# Designing a nanobody against a DUF4160 domain

An arginine in a loop near the C-terminus stood out at this site on a DUF4160 domain-containing protein, since the starting nanobody met it with both framework side chains and CDR3 backbone. All structures and binding effects here were computed, not measured, and may be mistaken.

Target sequence: MRVGAYKGYVISVFIRDEHCPPHVHVRGNGWDARFRFSFLDGDVELWDVEPERRQPPMAVLKEIRGAIMQRHYLARARRIWWEYLQTVCLENHSWDWEAREVLPGLLIQPGVYVIARARHDVVGQKTILNLVRAPGFVEIEL

Starting nanobody (VHH): DVQLVESGGGLVQPGGSLRLSCAASESSFRKDAMAWYRQGPGEQRELVAVITSSGNSNYADSVKGRFTISRDNAKNMVYLLMSNLRPEDTAVYYCNRDEGTPWGQGTQVTVSS

Backbone model:
């Protein structure tokens, strides 16, 4: 599913047999790059390039990263990923209530709550967390 | 309204075992993490164990190595196998999932000689 393009490089979310973390594919001339994105913030990171020996200059990859970080590209990537894959990739994570951050693992400690389920609100541009017996649920603006 | 029904409690001697069951009236919780809690006399309810929809689990330190949480998503069941029981495990045991789910009646576990 197409997210957009940058200088002729097509940016897509693959919707079959994809694994966490959330990511997009960028098809270049003889190479494919994966960039991971987040349902927690606007960060985007280069994950890998296949084949490595055909990797374009790092300056090109940094420009593509910047294009993916644009709000409308991220929103489209998150929508496609959520609608087809039905996960925001927060299984086996916990929420620190006071720090307002996601932590890896099923943590049993004061003020930290296991994430019972998580979903993406496409219309509201939010990530919504329901927590194991916390004071309430959590909304994360994107 | 989701109803959670706990069962399997009883009177057992120290060192004994029990298996608690948690049944849900609806299948909507199959994608949720589930937990067991307990409340002893005059105490606050405390988290005992948690299990994700995919089966990963963790435990409170007081029961680690003695209790095992498991689930059967096809039957909408969550279980707590309690082994090597001690008097301090005496409590009403409850299952639950999230902040919006009403508590059930619980099931009494009493460990006494």
């Amino acid at each position: 599913m197409r997210v957009g393009a940058y200088k002729g490089y097509v940016i897509s979310v693959f919707i079959r047999d994809e694994h966490c973390p959330p990511h997009v594919h960028v098809r270049g001339n003889g190479w494919d790059a994966r960039f991971r994105f987040s349902f927690l913030d606007g960060d985007v990171e280069l994950w890998d390039v296949e084949p490595e020996r055909r990797q374009p200059p790092m300056a090109v990859l940094k420009e593509i990263r910047g294009a993916i970080m644009q709000r409308h590209y991220l929103a489209r990537a998150r929508r496609i990923w959520w609608e087809y894959l039905q996960t925001v990739c927060l299984e086996n994570h916990s929420w620190d209530w006071e720090a307002r951050e996601v932590l890896p693992g099923l943590l049993i400690q004061p003020g930290v709550y296991v994430i019972a389920r998580a979903r993406h609100d496409v219309v509201g541009q939010k990530t919504i967390l329901n927590l194991v017996r916390a004071p309430g649920f959590v909304e994360i603006e994107l | 309204d989701v109803q959670l029904v706990e069962s399997g409690g009883g009177l057992v001697q120290p060192g004994g075992s029990l298996r608690l069951s948690c049944a849900a009236s609806e299948s909507s919780f199959r994608k949720d993490a589930m937990a067991w809690y307990r409340q002893g006399p005059g105490e606050q309810r405390e988290l005992v164990a948690v299990i994700t929809s995919s089966g990963n689990s963790n435990y409170a330190d007081s029961v680690k190595g003695r209790f095992t949480i498991s689930r059967d998503n096809a039957k909408n069941m969550v279980y707590l196998l309690m082994s090597n029981l001690r008097p301090e495990d005496t409590a009403v045991y409850y299952c639950n999932r999230d902040e919006g789910t009403p508590w059930g009646q619980g099931t009494q576990v009493t460990v006494s000689s």

Numbering ran sequentially along each chain, with no antibody scheme. That arginine was target R133. Nearby, CDR1 lay against target A116 and R117, while CDR2 reached target N92, L106, I108 and V114. Each candidate was compared with the parent sequence, meaning the best design up to that point. All replacements were in the nanobody.

## The CDR loops and their framework

The first candidate combined F29S and E99S. F29 in CDR1 had no steady target contact, whereas E99 in CDR3 hydrogen-bonded to target N130, bonded through its backbone to R133 and rested against G136 and F137. The pair was predicted to weaken binding greatly. S99 kept only the backbone bond, and S29 made no lasting contact. The lost contacts may have mattered, but so may the removal of a phenylalanine that could have supported CDR1 from within.

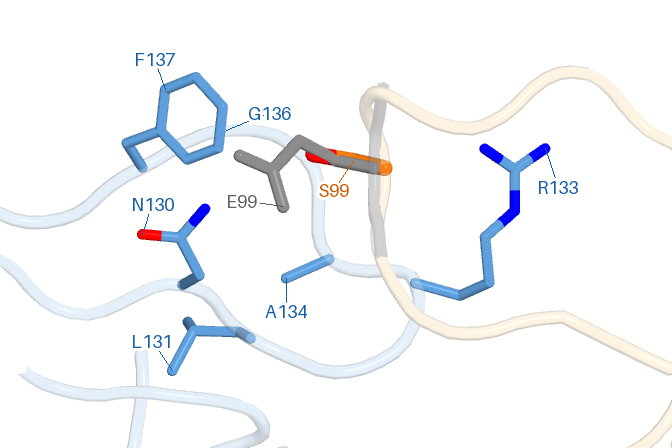
E99S near target N130, R133, G136 and F137, with the old side chain gray, the new one orange and target residues blue. Here and below, any dashes link polar atoms that lie close in one sampled model; the description keeps to bonds found in a majority of the models.

S54K and Y59W replaced two CDR2 residues that only grazed target E91 and I108, respectively. Together they were expected to hurt. The nanobody adopted a different pose, with K54 hydrogen-bonded to the backbone of target A99 and the W59 backbone to target Q109. These bonds belonged to another arrangement, so they were not simple additions to the old interface.

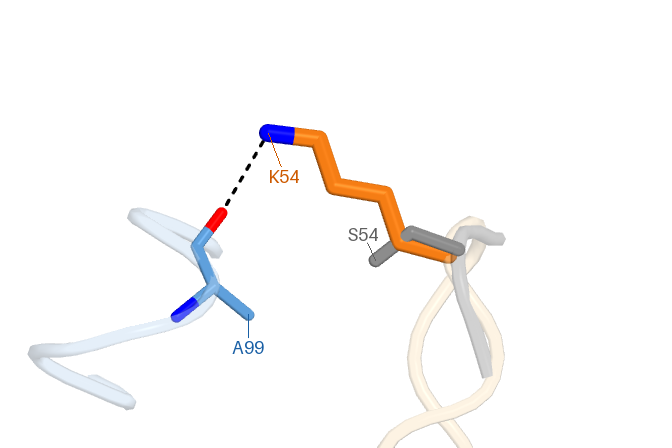
S54K near target A99, with the old binder laid onto the new pose.

Next came V50D and D98Y. V50 in CDR2 sat against target I108 and V114, and D98 in CDR3 formed a salt bridge with target R117 and a backbone bond to R133. The prediction was a severely destabilized complex, with no reliable binding arrangement. Placing a charge against hydrophobic residues was a plausible cause, though the bulky tyrosine could also have contributed.

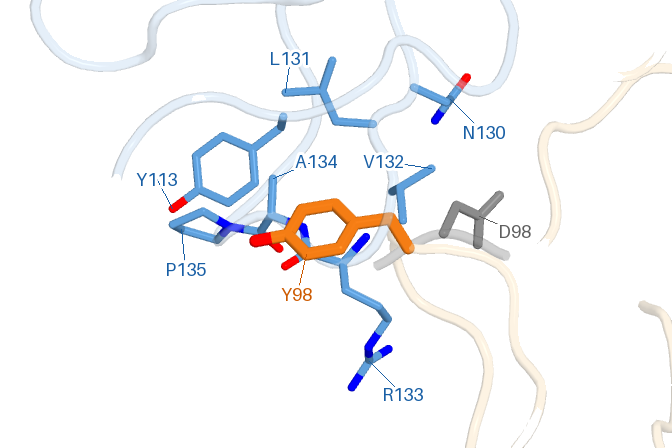
D98Y near target N130, L131, V132 and R133, with the variant laid onto the earlier design's pose.

K31R changed a CDR1 residue that brushed target A116 and R117, while N96Y changed a CDR3 residue lying against R133. This candidate was expected to hurt badly, and it could not be placed on the target with confidence. Tyrosine may have crowded R133, but its effect could not be separated from that of K31R.

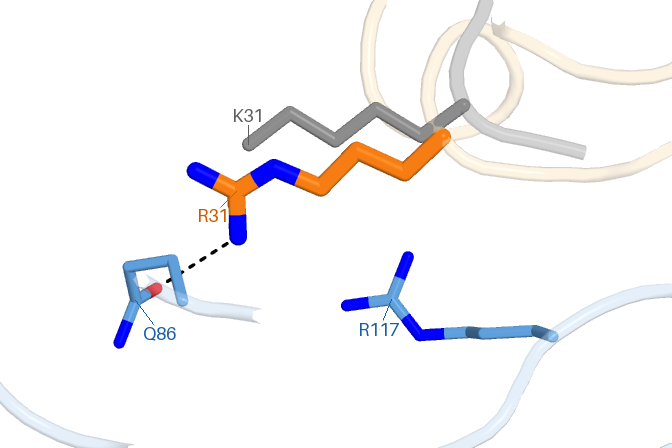
K31R with target Q86 and R117.

## The edge of CDR2

S57A removed a hydroxyl from a residue in faint contact with target L106. Predicted binding was essentially unchanged. Alanine touched L106 just as lightly, suggesting that the hydroxyl contributed little. The starting design remained the parent sequence.

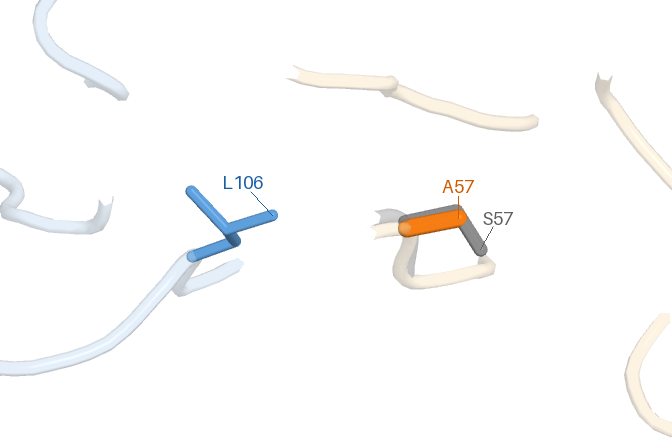
S57A beside target L106.

S53E put an acid where serine had only skimmed target E91. It was predicted to strengthen binding, and it entered the parent sequence. The contacts did not explain this: E53 hardly reached E91, while V50 lost its contact with target I108, and both the N96 packing and the E99 backbone bond to target R133 disappeared.

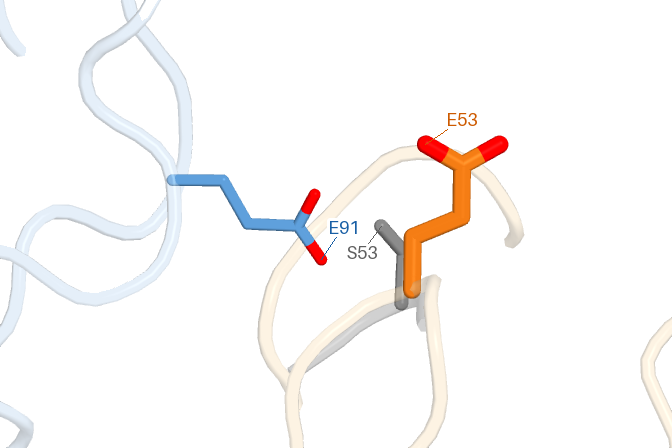
S53E beside target E91.

## CDR3 along target residues 130 to 136, with CDR1 and CDR2 alongside

R97G and G100P were tried together. R97 had held its positive charge close to target R117, and G100 had no persistent contact. The combination was predicted to stabilize the complex, and both were carried forward. G97 formed a backbone-to-backbone hydrogen bond with target R133, the N96 and E99 contacts with R133 returned, and D98 gained a bond to target N130. Relief of charge repulsion probably helped, although P100, still making no steady contact, might have stiffened the loop.

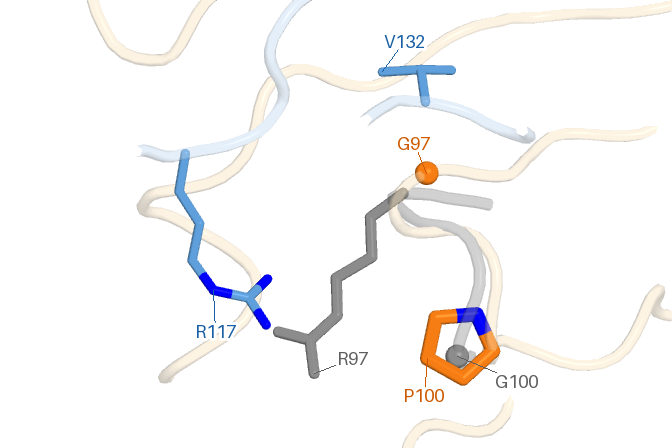
R97G and G100P with target R117 and V132.

Another candidate paired T52S with E99S. T52 hydrogen-bonded to target E91 and leaned on E91 and L106. By now E99 made backbone bonds to target L131 and R133 and lay against R133, A134 and G136. These replacements were expected to help, and both joined the parent sequence. S52 kept the threonine's contacts and added a bond to target N92, and S99 lost only G136. Nanobody N58 also settled against target I108, while E53 came near the like-charged E91.

E99S had thus appeared in both a loss and a gain. That cast suspicion on F29S in the first candidate, although the parent sequence had also changed in between.

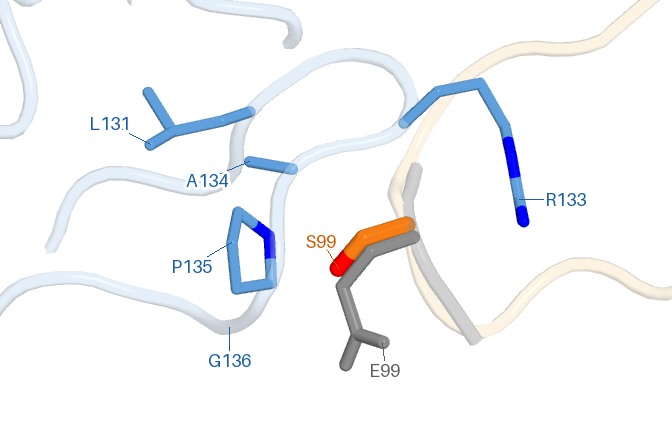
E99S with target L131, R133, A134 and G136.

N96D and G97L altered the asparagine resting on target R133 and the glycine bonded to its backbone. Binding was predicted to weaken sharply. D96 gained a salt bridge with R133, but L97 lost the backbone bond and scarcely touched target A116 and V132. D98 also lost its bond to target N130. The loop may have needed a backbone shape that glycine adopted more easily, and the new salt bridge did not rescue the pair.

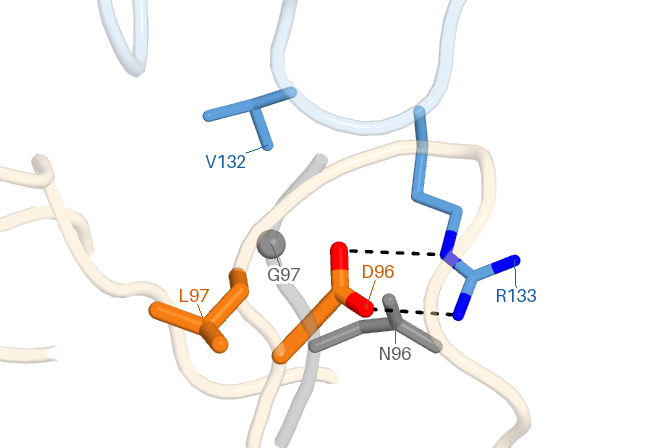
N96D and G97L with target V132 and R133.

D98L came with S99K. D98 had been pairing with target R117 and bonding to N130, while S99 made backbone bonds to target L131 and R133 and packed against R133 and A134. The result was a large predicted destabilization. L98 merely rested on N130, K99 held no stable contact, and S52 lost touch with target E91. Leucine could not supply the polar bonds, and lysine may have been repelled by R133.

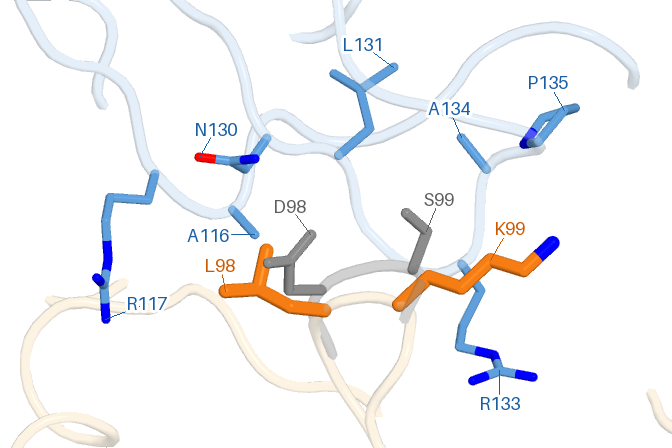
D98L and S99K with target R117, N130, L131 and R133.

S99A alone tested the serine bonded through its backbone to target L131 and R133. It was expected neither to help nor to hurt, and serine stayed. Alanine preserved both bonds and the packing against R133 and A134, indicating that this position worked mainly through its backbone.

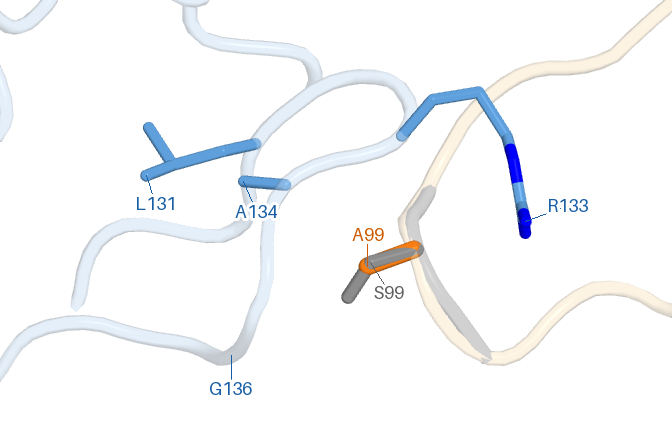
S99A with target L131, R133 and A134.

In S54H plus D98Q, the serine had been hydrogen-bonding to target E91 and the aspartate had engaged target R117 and N130. Predicted stability stayed about level, so neither was adopted. H54 simply lay against E91 and Q98 against N130, and S52 lost its E91 contacts. New bonds from the S28 backbone to target R117 and from S99 to the backbone of target R133 and A134 may have compensated. The salt bridge at position 98 was apparently dispensable in this setting.

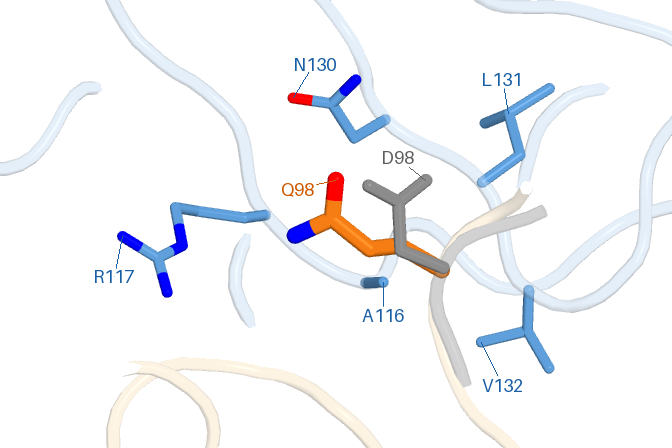
D98Q with target A116, R117 and N130.

## CDR1 at the target strand, and the flanking loops

A33N enlarged an alanine that nestled against target A116 and shared a backbone-to-backbone hydrogen bond with it. On its own, this was predicted to destabilize the complex severely, and no trustworthy pose emerged. With the two backbones so close, there was probably little room for a larger side chain.

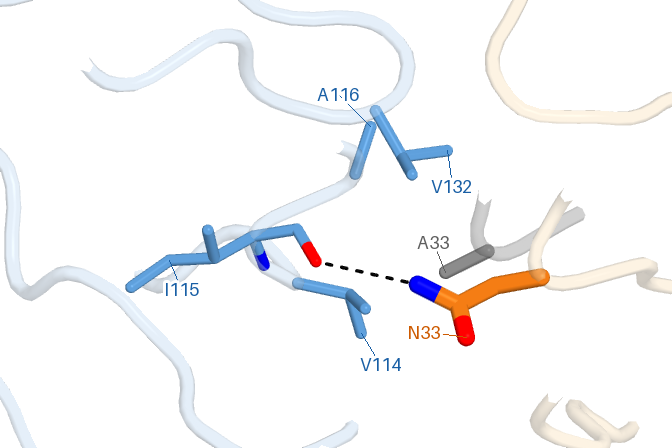
A33N with target V114, I115, A116 and V132.

D32E was combined with D98L. Both aspartates formed salt bridges with target R117, with D32 also packing against A116 and R117, and D98 bonding to N130. The pair was expected to hurt considerably. E32 kept its salt bridge but no longer packed on R117, and L98 touched A116 and N130 without polar bonds. Both candidates containing D98L had fared poorly while the one with glutamine had not, hinting that position 98 preferred a polar residue, though leucine was never tried alone.

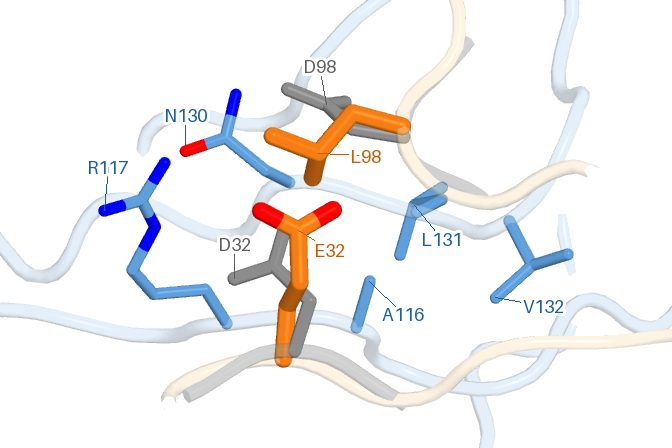
D32E and D98L with target A116, R117 and N130.

S52T and S99D replaced the serine bonded to target E91 and N92 and the serine lying along target L131 and R133. Weaker binding was predicted. T52 lost the N92 bond, and D99 gained a salt bridge with R133 but gave up the backbone bond to L131. Either loss could have been responsible, and once more an added salt bridge to R133 was not enough.

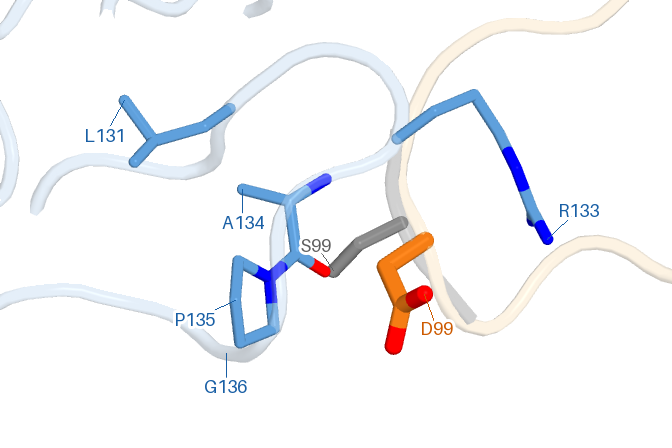
S99D with target L131, R133 and A134.

K31Y and A33M added bulk to CDR1, where K31 had grazed target A116 and R117 and A33 had fitted against A116. They were predicted to weaken binding substantially. Y31 only brushed R117, while M33 kept the backbone bond and reached target L106, V114 and A116. However, V50 lost target I108 and S52 lost target E91. Methionine may have nudged CDR2 away, consistent with the tight space suggested by A33N, but K31Y could have shared the blame.

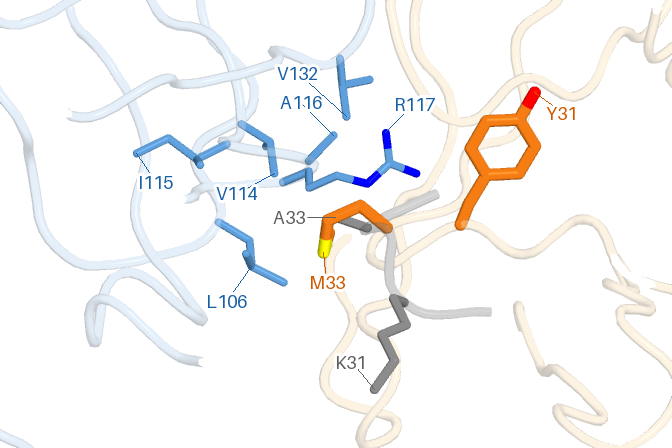
K31Y and A33M with target L106, V114, A116 and R117.

T101V swapped a hydroxyl for a methyl group in a CDR3 residue whose backbone bonded to target R133. No clear change in binding was predicted, and threonine was retained. Valine kept the bond, as would be expected of a contact that did not involve the side chain.

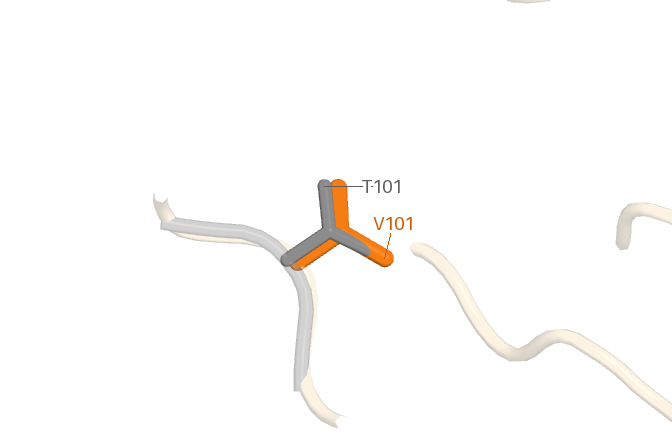
T101V, with no target residue close enough to be drawn.

N58Y was paired with N96E. N58 hydrogen-bonded to the backbone of target L106 and packed against L106 and I108, while N96 lay against target R133. This candidate was expected to hurt greatly, and its position on the target was left uncertain. Tyrosine may have been too large for the asparagine's bonding role, or glutamate may have disturbed CDR3.

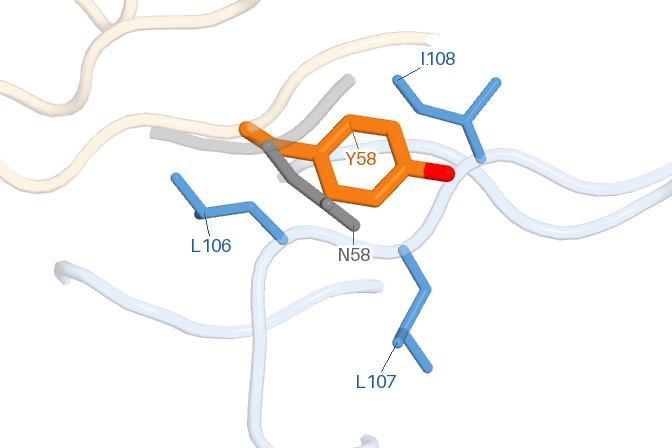
N58Y with target L106, L107 and I108.

## The whole interface

The best design carried T52S, S53E, R97G, E99S and G100P. It had a confidently modelled interface and was predicted to bind far more strongly than the starting nanobody.

Final sequence: DVQLVESGGGLVQPGGSLRLSCAASESSFRKDAMAWYRQGPGEQRELVAVISESGNSNYADSVKGRFTISRDNAKNMVYLLMSNLRPEDTAVYYCNGDSPTPWGQGTQVTVSS

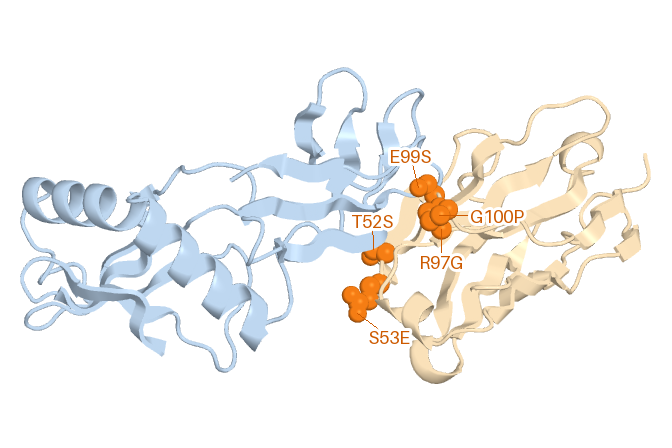
The final complex, with the target pale blue, the binder pale orange and side chains that differ from the start shown as orange spheres.

The predictions favored a CDR3 whose backbone could pair with target L131 and R133, with nanobody Y37, N96 and W103 packed around that arginine. This went with glycine at 97, serine or alanine at 99 and proline at 100, while 101 accepted threonine or valine. Facing target R117 and N130, the favored design had D32 and a polar residue at 98.

Elsewhere, the predictions favored a small alanine at 33 against target A116, hydrophobic L47 and V50 over target I108 and V114, and compact hydrogen-bonding residues at 52, 56 and 58 toward target E91, N92 and L106. Glutamate at 53 was favored for reasons the contacts did not reveal.

The clearest thing to avoid was a larger residue at 33. Evidence from paired replacements also argued, less firmly, against removing F29, putting a charge at 50, placing positive charges at 97 or 99, using leucine or tyrosine at 98, or replacing N96 with a bulky or acidic residue. Throughout, the predictions favored keeping the close backbone fit over adding salt bridges to target R133.